# Designing a minibinder against nitrilotriacetate monooxygenase

The target is nitrilotriacetate monooxygenase from Rhodobacteraceae bacterium WD3A24.

Target sequence: MANFATGVAVVTTRDTDGTPYGVTVNSFNSVSLDPPLVLWSLGLDAFSYPVFHRAAGFAVNLLADDQQDICRLFASRQERRFDRVAWQAGPLGLPLLDGAVARFSCVFWARYPGGDHEIMVGRVISCTRGPGRPLLYSQGRFGSAAPG

Starting binder: GYFLSEKEIREEYVLLIEKIEKIKEKEERKNYLLFLKRFGESLEEYGQPSPSEVLSPKTLKKYEKYVKEVQ

Here is the predicted structure of the unmutated complex.
């Protein structure tokens, strides 16, 4: 398991008062093409868990290989994290991070128990792409996809 | 780009409305009401049909009621 290379994403949403939230995950994966479904998982003890648990939607921001600082920021508990990154409200009002290689705006499809995590499934309603190469994570180290 | 056909847009509205009618927790319900409003606004912003163009009269009436509830 530790040798499995994964993409790194920041999953974003807004709470009821409009406050943006985000969390770094390496559990993002596609599930279905028709309907277009994606999944990721969130630890039950994450400080953002209550926000995502009651959310109607989320955006997945696949990080570029030059966004390691953003990865670390949204893995941390630092305050005012959305003051430290360039972002805009996108489809569904969801926060989209500038510079991401792909951004998926999703309506929540389902949630499933996953032990000490909850599996979050979304139906993708919009997708945009950026020009960079994806940030990868393997064996505690960052990497990038081979150039095409 | 958006992946939803007109039929899928209609279905998503119906599913969101049905979820709103079942949610008892006040914060979660308000979150879904705001999201329903933003779903309609977002689709129109990206050149997709408006709620009045895709929804049956019955469903459109529910949509309008719920969107007004969060104003």
């Amino acid at each position: 398991m530790a040798n499995f290379a994964t993409g790194v994403a920041v999953v974003t949403t807004r709470d009821t008062d409009g406050t943006p939230y985000g969390v770094t995950v390496n559990s993002f994966n596609s599930v279905s093409l028709d309907p277009p479904l994606v999944l990721w998982s969130l630890g039950l003890d994450a400080f953002s868990y209550p926000v995502f648990h009651r959310a109607a939607g989320f955006a997945v921001n696949l990080l570029a290989d030059d966004q390691q600082d953003i990865c670390r920021l949204f893995a941390s508990r630092q305050e005012r994290r959305f003051d430290r990154v360039a972002w805009q409200a996108g489809p569904l009002g969801l926060p989209l991070l500038d510079g991401a290689v792909a951004r998926f705006s999703c309506v929540f499809w389902a949630r499933y128990p996953g032990g000490d995590h909850e599996i979050m499934v979304g139906r993708v309603i919009s997708c945009t792409r950026g020009p960079g190469r994806p940030l990868l994570y393997s064996q505690g180290r960052f990497g990038s996809a081979a150039p095409g | 780009g958006y992946f939803l056909s007109e039929k899928e847009i209609r279905e998503e509205y119906v599913l969101l409305i049905e979820k709103i009618e079942k949610i008892k927790e006040k914060e979660e319900r308000k979150n879904y009401l705001l999201f329903l409003k933003r779903f309609g606004e977002s689709l129109e912003e990206y050149g997709q049909p408006s709620p009045s163009e895709v929804l049956s009269p019955k469903t459109l009436k529910k949509y309008e009621k719920y969107v007004k509830e969060v104003q």

Every structure and binding outcome here is computed, and nothing has been measured.

## Trial 1: Y32M

Each trial is compared with the reference, the best design so far, which begins as the starting binder. Its Tyr32 rests against the target's Ala55 and Ala56. Can methionine do the same job?

Result: The variant is a poorer predicted binder and cannot be placed reliably on the target. A flexible chain may cover these small alanines less well than a flat ring.

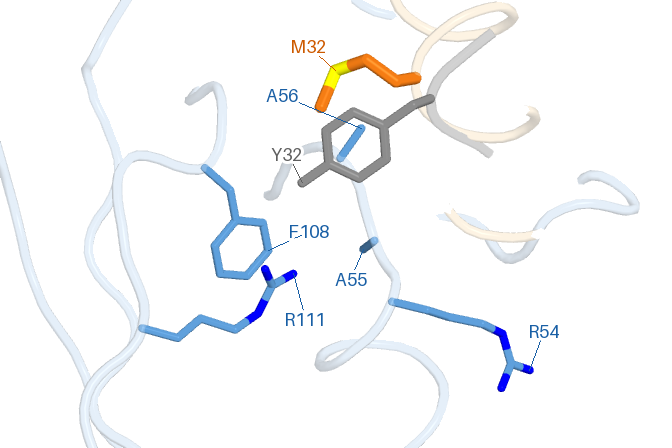
Y32M near the target's Ala55 and Ala56, with the old side chain in gray, the new one in orange and target residues in blue. The close-ups each come from a single predicted structure, whose polar contacts are dashed; a bond that most other predictions lack is treated as absent in the text.

## Trial 2: F35K

The binder's Phe35 lies against the target's Ala56, Gly57, Leu92 and Val107. What happens with lysine here?

Result: This is a far poorer predicted binder, with no trustworthy binding position. The patch is nonpolar, so the swap probably trades well-buried ring surface for a charge that is costly to remove from water.

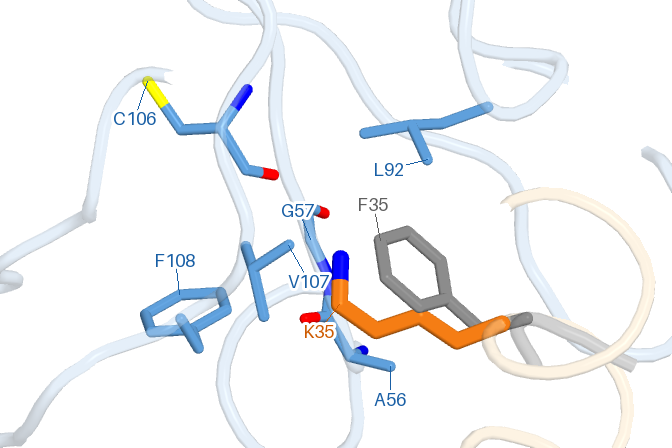
F35K laid onto the reference pose, beside the target's Ala56, Gly57, Leu92 and Val107.

## Trial 3: Y32F and Y46P

The binder's Tyr32 meets the target's Ala55 and Ala56, while its Tyr46 leans on the target's Pro91. How do phenylalanine and proline compare?

Result: Together they make a poorer predicted binder whose placement is uncertain. Proline removes a ring and can disrupt a helix, while phenylalanine drops only a hydroxyl, but either could be responsible.

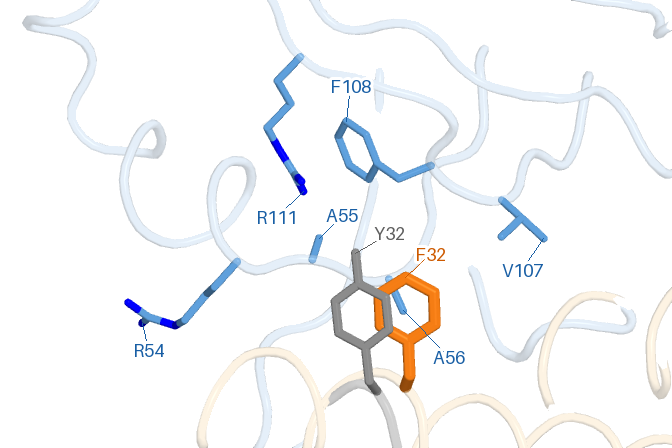
Y32F near the target's Ala55 and Ala56.

## Trial 4: S42I

The binder's Ser42 touches the target's Pro91 and Leu92 and hydrogen-bonds to that leucine's backbone. Does isoleucine suit this spot?

Result: The swap yields a much poorer predicted binder, and no convincing complex emerges. Isoleucine cannot make that side-chain bond, and its branched bulk may crowd the target loop.

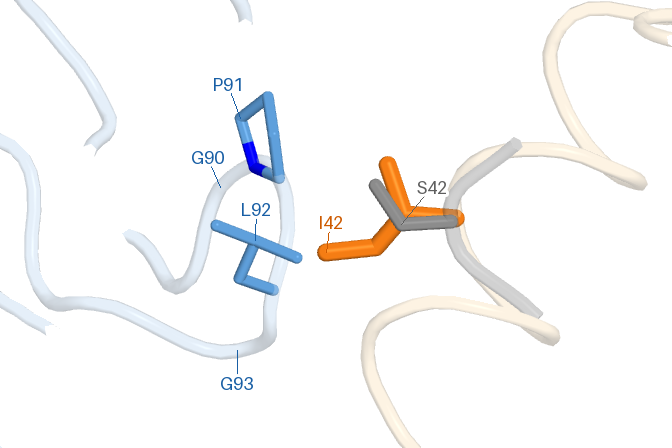
S42I laid onto the reference pose, next to the target's Pro91 and Leu92.

## Trial 5: N31K

The binder's Asn31 only grazes the target, around Arg14 to Thr16 and Arg54 to Ala56. What does lysine do there?

Result: The design is a far poorer predicted binder, without a dependable pose. Such light contacts do not explain the drop, though a long, positive side chain may fit badly near the target's arginines.

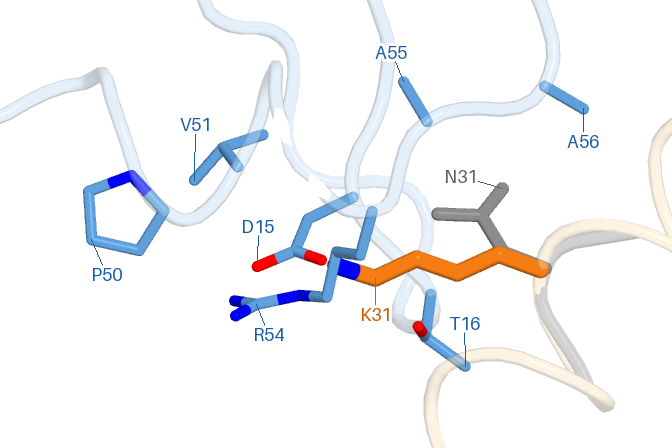
N31K laid onto the reference pose, near the target's Thr16, Arg54 and Ala56.

## Trial 6: E28G and R38M

The binder's Glu28 sits against the target's Arg54, and its Arg38 against the target's Leu92. What follows from glycine and methionine in their places?

Result: The pair gives a poorer predicted binder that cannot be docked with confidence. Glycine removes an acid beside a target arginine and may loosen the helix, but its effect cannot be separated from methionine's.

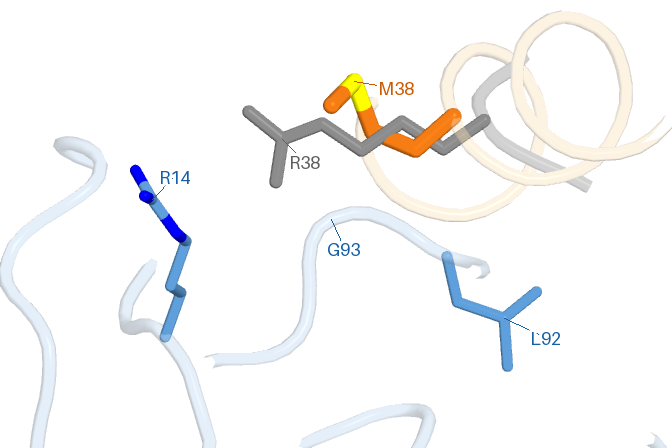
R38M near the target's Arg14, Leu92 and Gly93.

## Trial 7: E8A and E27Y

The binder's Glu8 forms a salt bridge with the target's Arg123 but also lies near its negatively charged Asp34. The binder's Glu27 touches and hydrogen-bonds to the target's Thr16. How do alanine at 8 and tyrosine at 27 fare?

Result: This is a far better predicted binder, and both swaps enter the reference. Ala8 hardly reaches the target's Arg123, while Tyr27 spreads over the target's Asp15, Thr16 and Arg54, with a backbone hydrogen bond to Thr16. The binder's Arg38 also gains a bond to the backbone of the target's Leu92. Less repulsion from Asp34, broader packing or both could explain the gain.

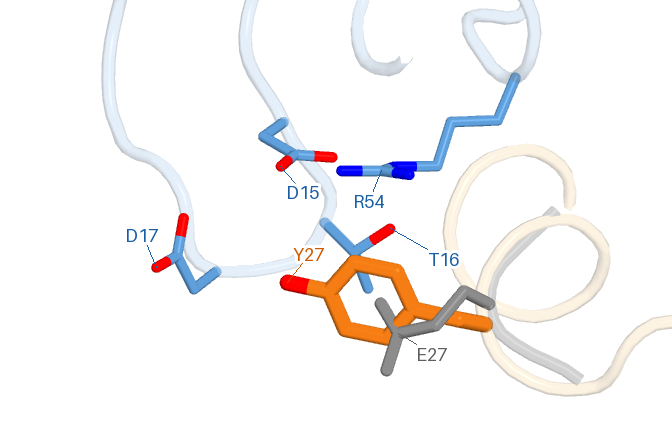
E27Y beside the target's Asp15, Thr16 and Arg54.

## Trial 8: E12V

The binder's Glu12 touches the target's Val107 and Arg123, forming a salt bridge with the arginine. How does a small hydrophobic residue compare?

Result: Valine makes a better predicted binder and joins the reference. It nestles against the target's Arg123 and Ile125, suggesting that nonpolar packing is worth more here than the salt bridge.

Other contacts shift too. The binder's Leu15 reaches the target's Val107, its Lys19 bonds to the backbone of the target's Trp109, and its Glu28 pairs with the target's Arg111. The binder's Tyr27 keeps only its packing against Thr16.

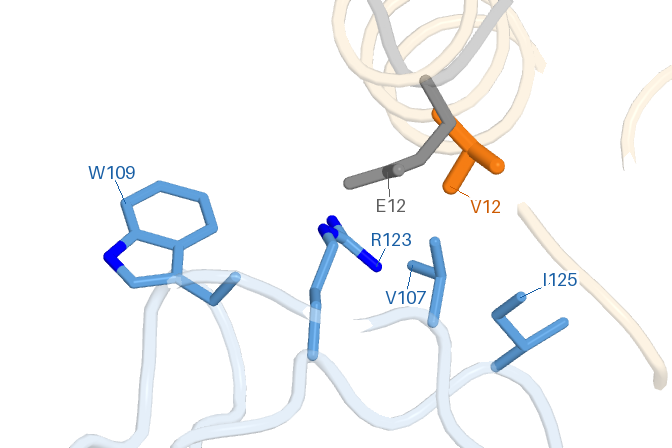
E12V among the target's Val107, Arg123 and Ile125.

## Trial 9: F3V and V12I

In the reference, the binder's Phe3 has no lasting contact with the target, and its Val12 meets the target's Arg123 and Ile125. What comes of shrinking the first and enlarging the second?

Result: The combination is a poorer predicted binder. Val3 stays clear of the target and Ile12 keeps the same partners, so these contacts offer no explanation. Farther away, the binder's Phe35 trades the target's Ile125 for Leu94, and its Tyr46 leaves the target's Pro91.

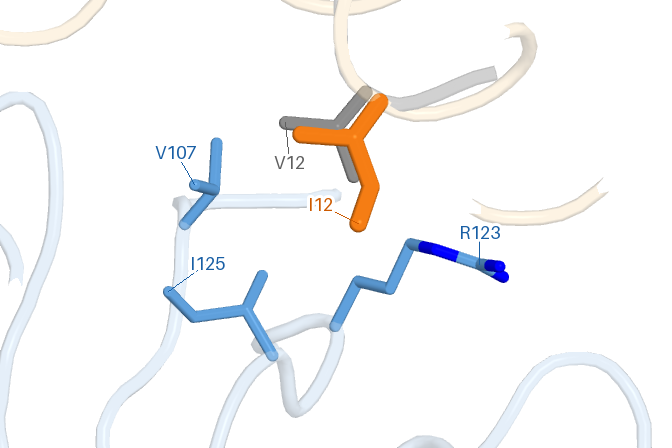
V12I beside the target's Val107, Arg123 and Ile125.

## Trial 10: V12I and R38G

The binder's Val12 still meets the target's Arg123 and Ile125, and its Arg38 bonds to the backbone of the target's Leu92. What if isoleucine at 12 comes with glycine at 38?

Result: Predicted binding is about the same, so the reference stands. Ile12 keeps valine's partners, and Gly38 only brushes Leu92. A new salt bridge from the binder's Lys7 to the target's Asp34 may offset lost packing at binder positions 39 and 42. Arg38 appears dispensable, at least in this combination.

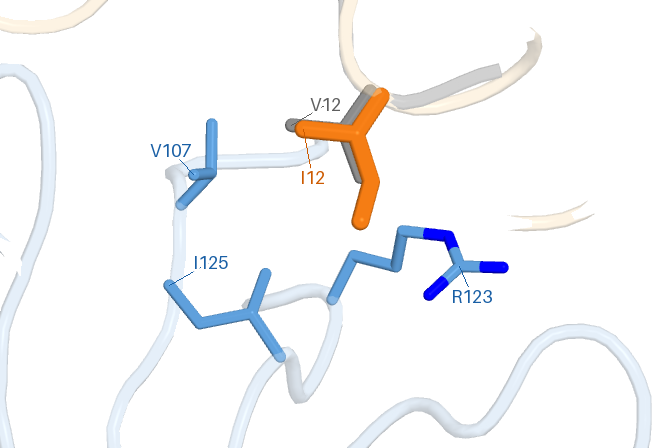
V12I with the target's Val107, Arg123 and Ile125.

## Trial 11: V14E and Y27E

The binder's Val14 makes no consistent target contact, and its Tyr27 rests on the target's Thr16. How does glutamate do at both positions?

Result: The variant is a better predicted binder and becomes the reference. Glu14 stays off the interface. The restored Glu27 hydrogen-bonds to the target's Thr16 and forms a salt bridge with its Arg54, despite lying near its Asp15. That bridge is a plausible cause, though Glu14 may help indirectly. Evidently tyrosine is not needed to keep the gain from trial 7.

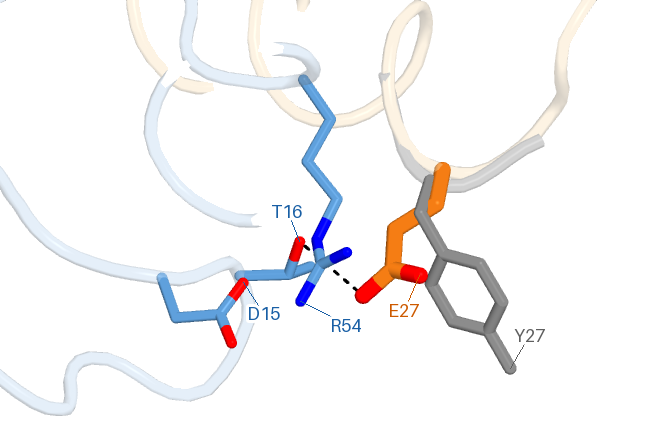
Y27E beside the target's Asp15, Thr16 and Arg54.

## Trial 12: E28W

The binder's Glu28 now touches the target's Arg54 and forms a salt bridge with its Arg111. Can tryptophan take its place?

Result: Tryptophan gives a poorer predicted binder. It still lies against Arg54, but the bridge to Arg111 is gone, as is a bond from the binder's Arg38 to the backbone of the target's Pro91. These arginines seem to favor an acidic partner.

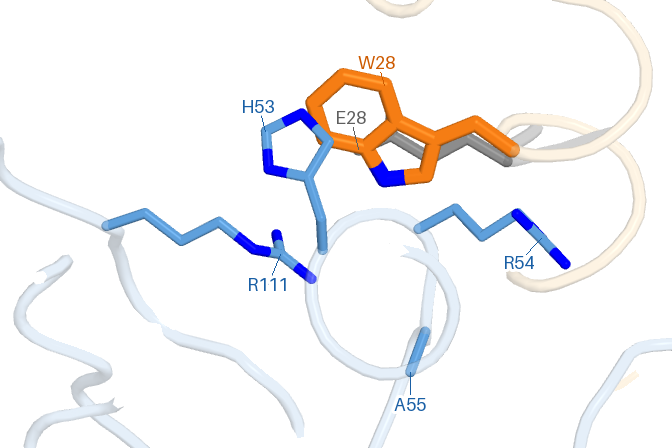
E28W near the target's Arg54 and Arg111.

## Trial 13: N31D and S42A

In the reference, the binder's Asn31 hydrogen-bonds to the target's Thr16 and the backbone of its Arg54. The binder's Ser42 touches the target's Pro91. What do aspartate and alanine change?

Result: The outcome is a poorer predicted binder. Ala42 keeps the Pro91 contact. Asp31 touches the target's Thr16, Ala55 and Ala56, but exchanges asparagine's hydrogen bonds for a bond to the Ala56 backbone. Losing the amide's hydrogen-bond donor may matter, although neither swap is tested alone.

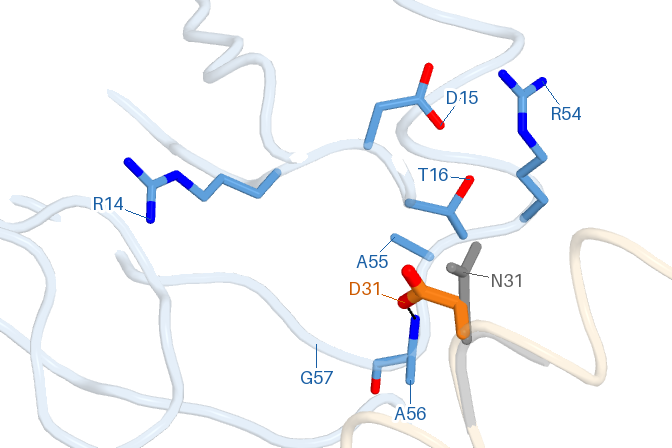
N31D near the target's Thr16, Arg54, Ala55 and Ala56.

## Trial 14: V12Q and R38I

The binder's Val12 lies against the target's Arg123 and Ile125. Its Arg38 touches the target's Leu92 and bonds to the Pro91 backbone. How do glutamine at 12 and isoleucine at 38 perform?

Result: They produce a far poorer predicted binder with no reliable placement. Glutamine makes position 12 polar again, and branched isoleucine may crowd the target loop. Lost Arg38 contacts alone seem an unlikely cause, given trial 10.

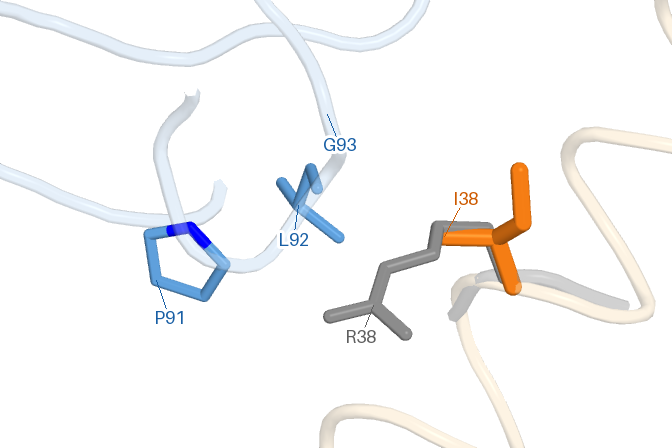
R38I laid onto the reference pose, beside the target's Pro91, Leu92 and Gly93.

## Trial 15: V12W and F35Y

The binder's Val12 sits by the target's Arg123 and Ile125, while its Phe35 covers the target's Ala56, Gly57, Leu92, Val107 and Ile125. What happens with tryptophan at 12 and tyrosine at 35?

Result: This design is a much poorer predicted binder, and its position on the target is unresolved. Tryptophan may be too large, tyrosine may bury an unpaired hydroxyl, or both.

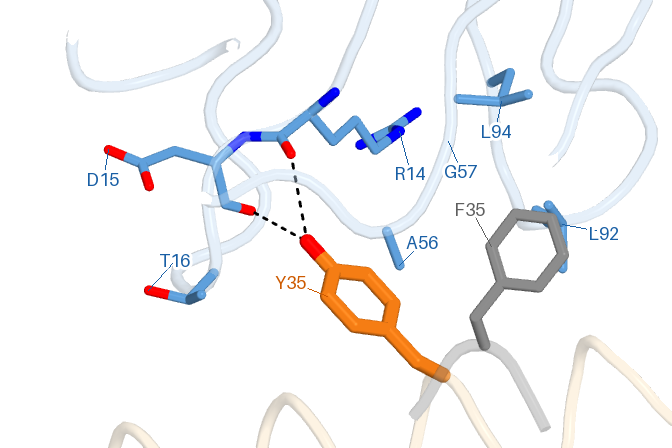
F35Y near the target's Ala56, Gly57, Leu92 and Leu94.

## Trial 16: E11K

The binder's Glu11 forms a salt bridge with the target's Arg123, close to its Asp34. What does reversing the charge do?

Result: Lysine makes a far poorer predicted binder, and the binder shifts on the target. Lys11 lies against the like-charged Arg123, and the binder's Val12 leaves that arginine for the target's Leu92. Turning attraction into repulsion probably drives the change.

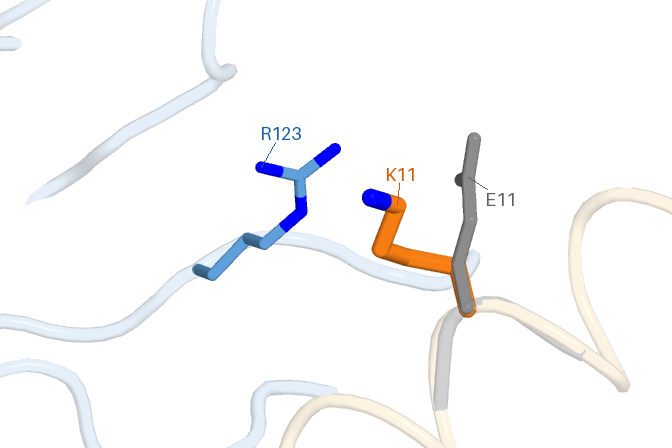
E11K by the target's Arg123, with the reference binder laid onto the new pose.

## The final design

The best design comes from trial 11. It carries E8A, E12V and V14E, with position 27 back at glutamate. It is a far better predicted binder than the start, and its interface is modelled with confidence.

Final binder: GYFLSEKAIREVYELLIEKIEKIKEKEERKNYLLFLKRFGESLEEYGQPSPSEVLSPKTLKKYEKYVKEVQ

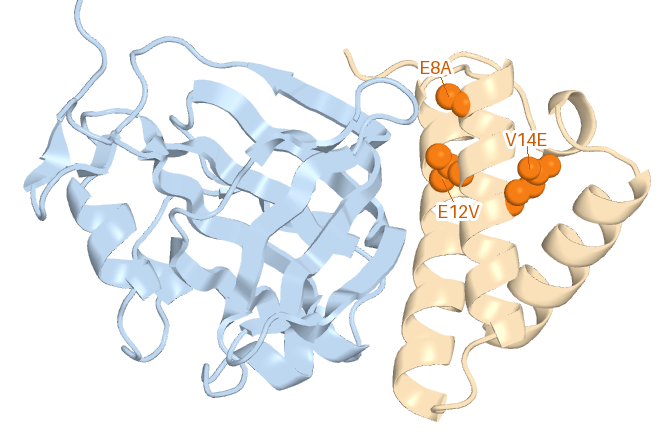
The final complex, with the target in pale blue, the binder in pale orange and side chains that differ from the start as orange spheres.

## What this target wants

The predictions favor a nonpolar center. The binder's Phe35 covers the target's Ala56, Gly57, Leu92, Val107 and Ile125, flanked by binder residues Leu15, Leu16 and Phe39. Binder position 12 suits a compact hydrophobic residue such as valine against the target's Ile125, and position 32 favors tyrosine by the target's Ala56.

Around that center, they favor well-placed acids. The binder's Glu11, Glu27 and Glu28 pair with the target's Arg123, Arg54 and Arg111, respectively. Acids are not favored everywhere, since the best design drops those at 8 and 12. The binder's Asn31 supplies a neutral amide for hydrogen bonds, and its small Ser42 fits against the target's Pro91.

The predictions argue most strongly against lysine at binder positions 11, 31 and 35 and isoleucine at 42, and also against tryptophan at 28 and methionine at 32. Glutamine or tryptophan at 12, tyrosine at 35, isoleucine at 38 and proline at 46 deserve caution, though each appears only alongside another swap.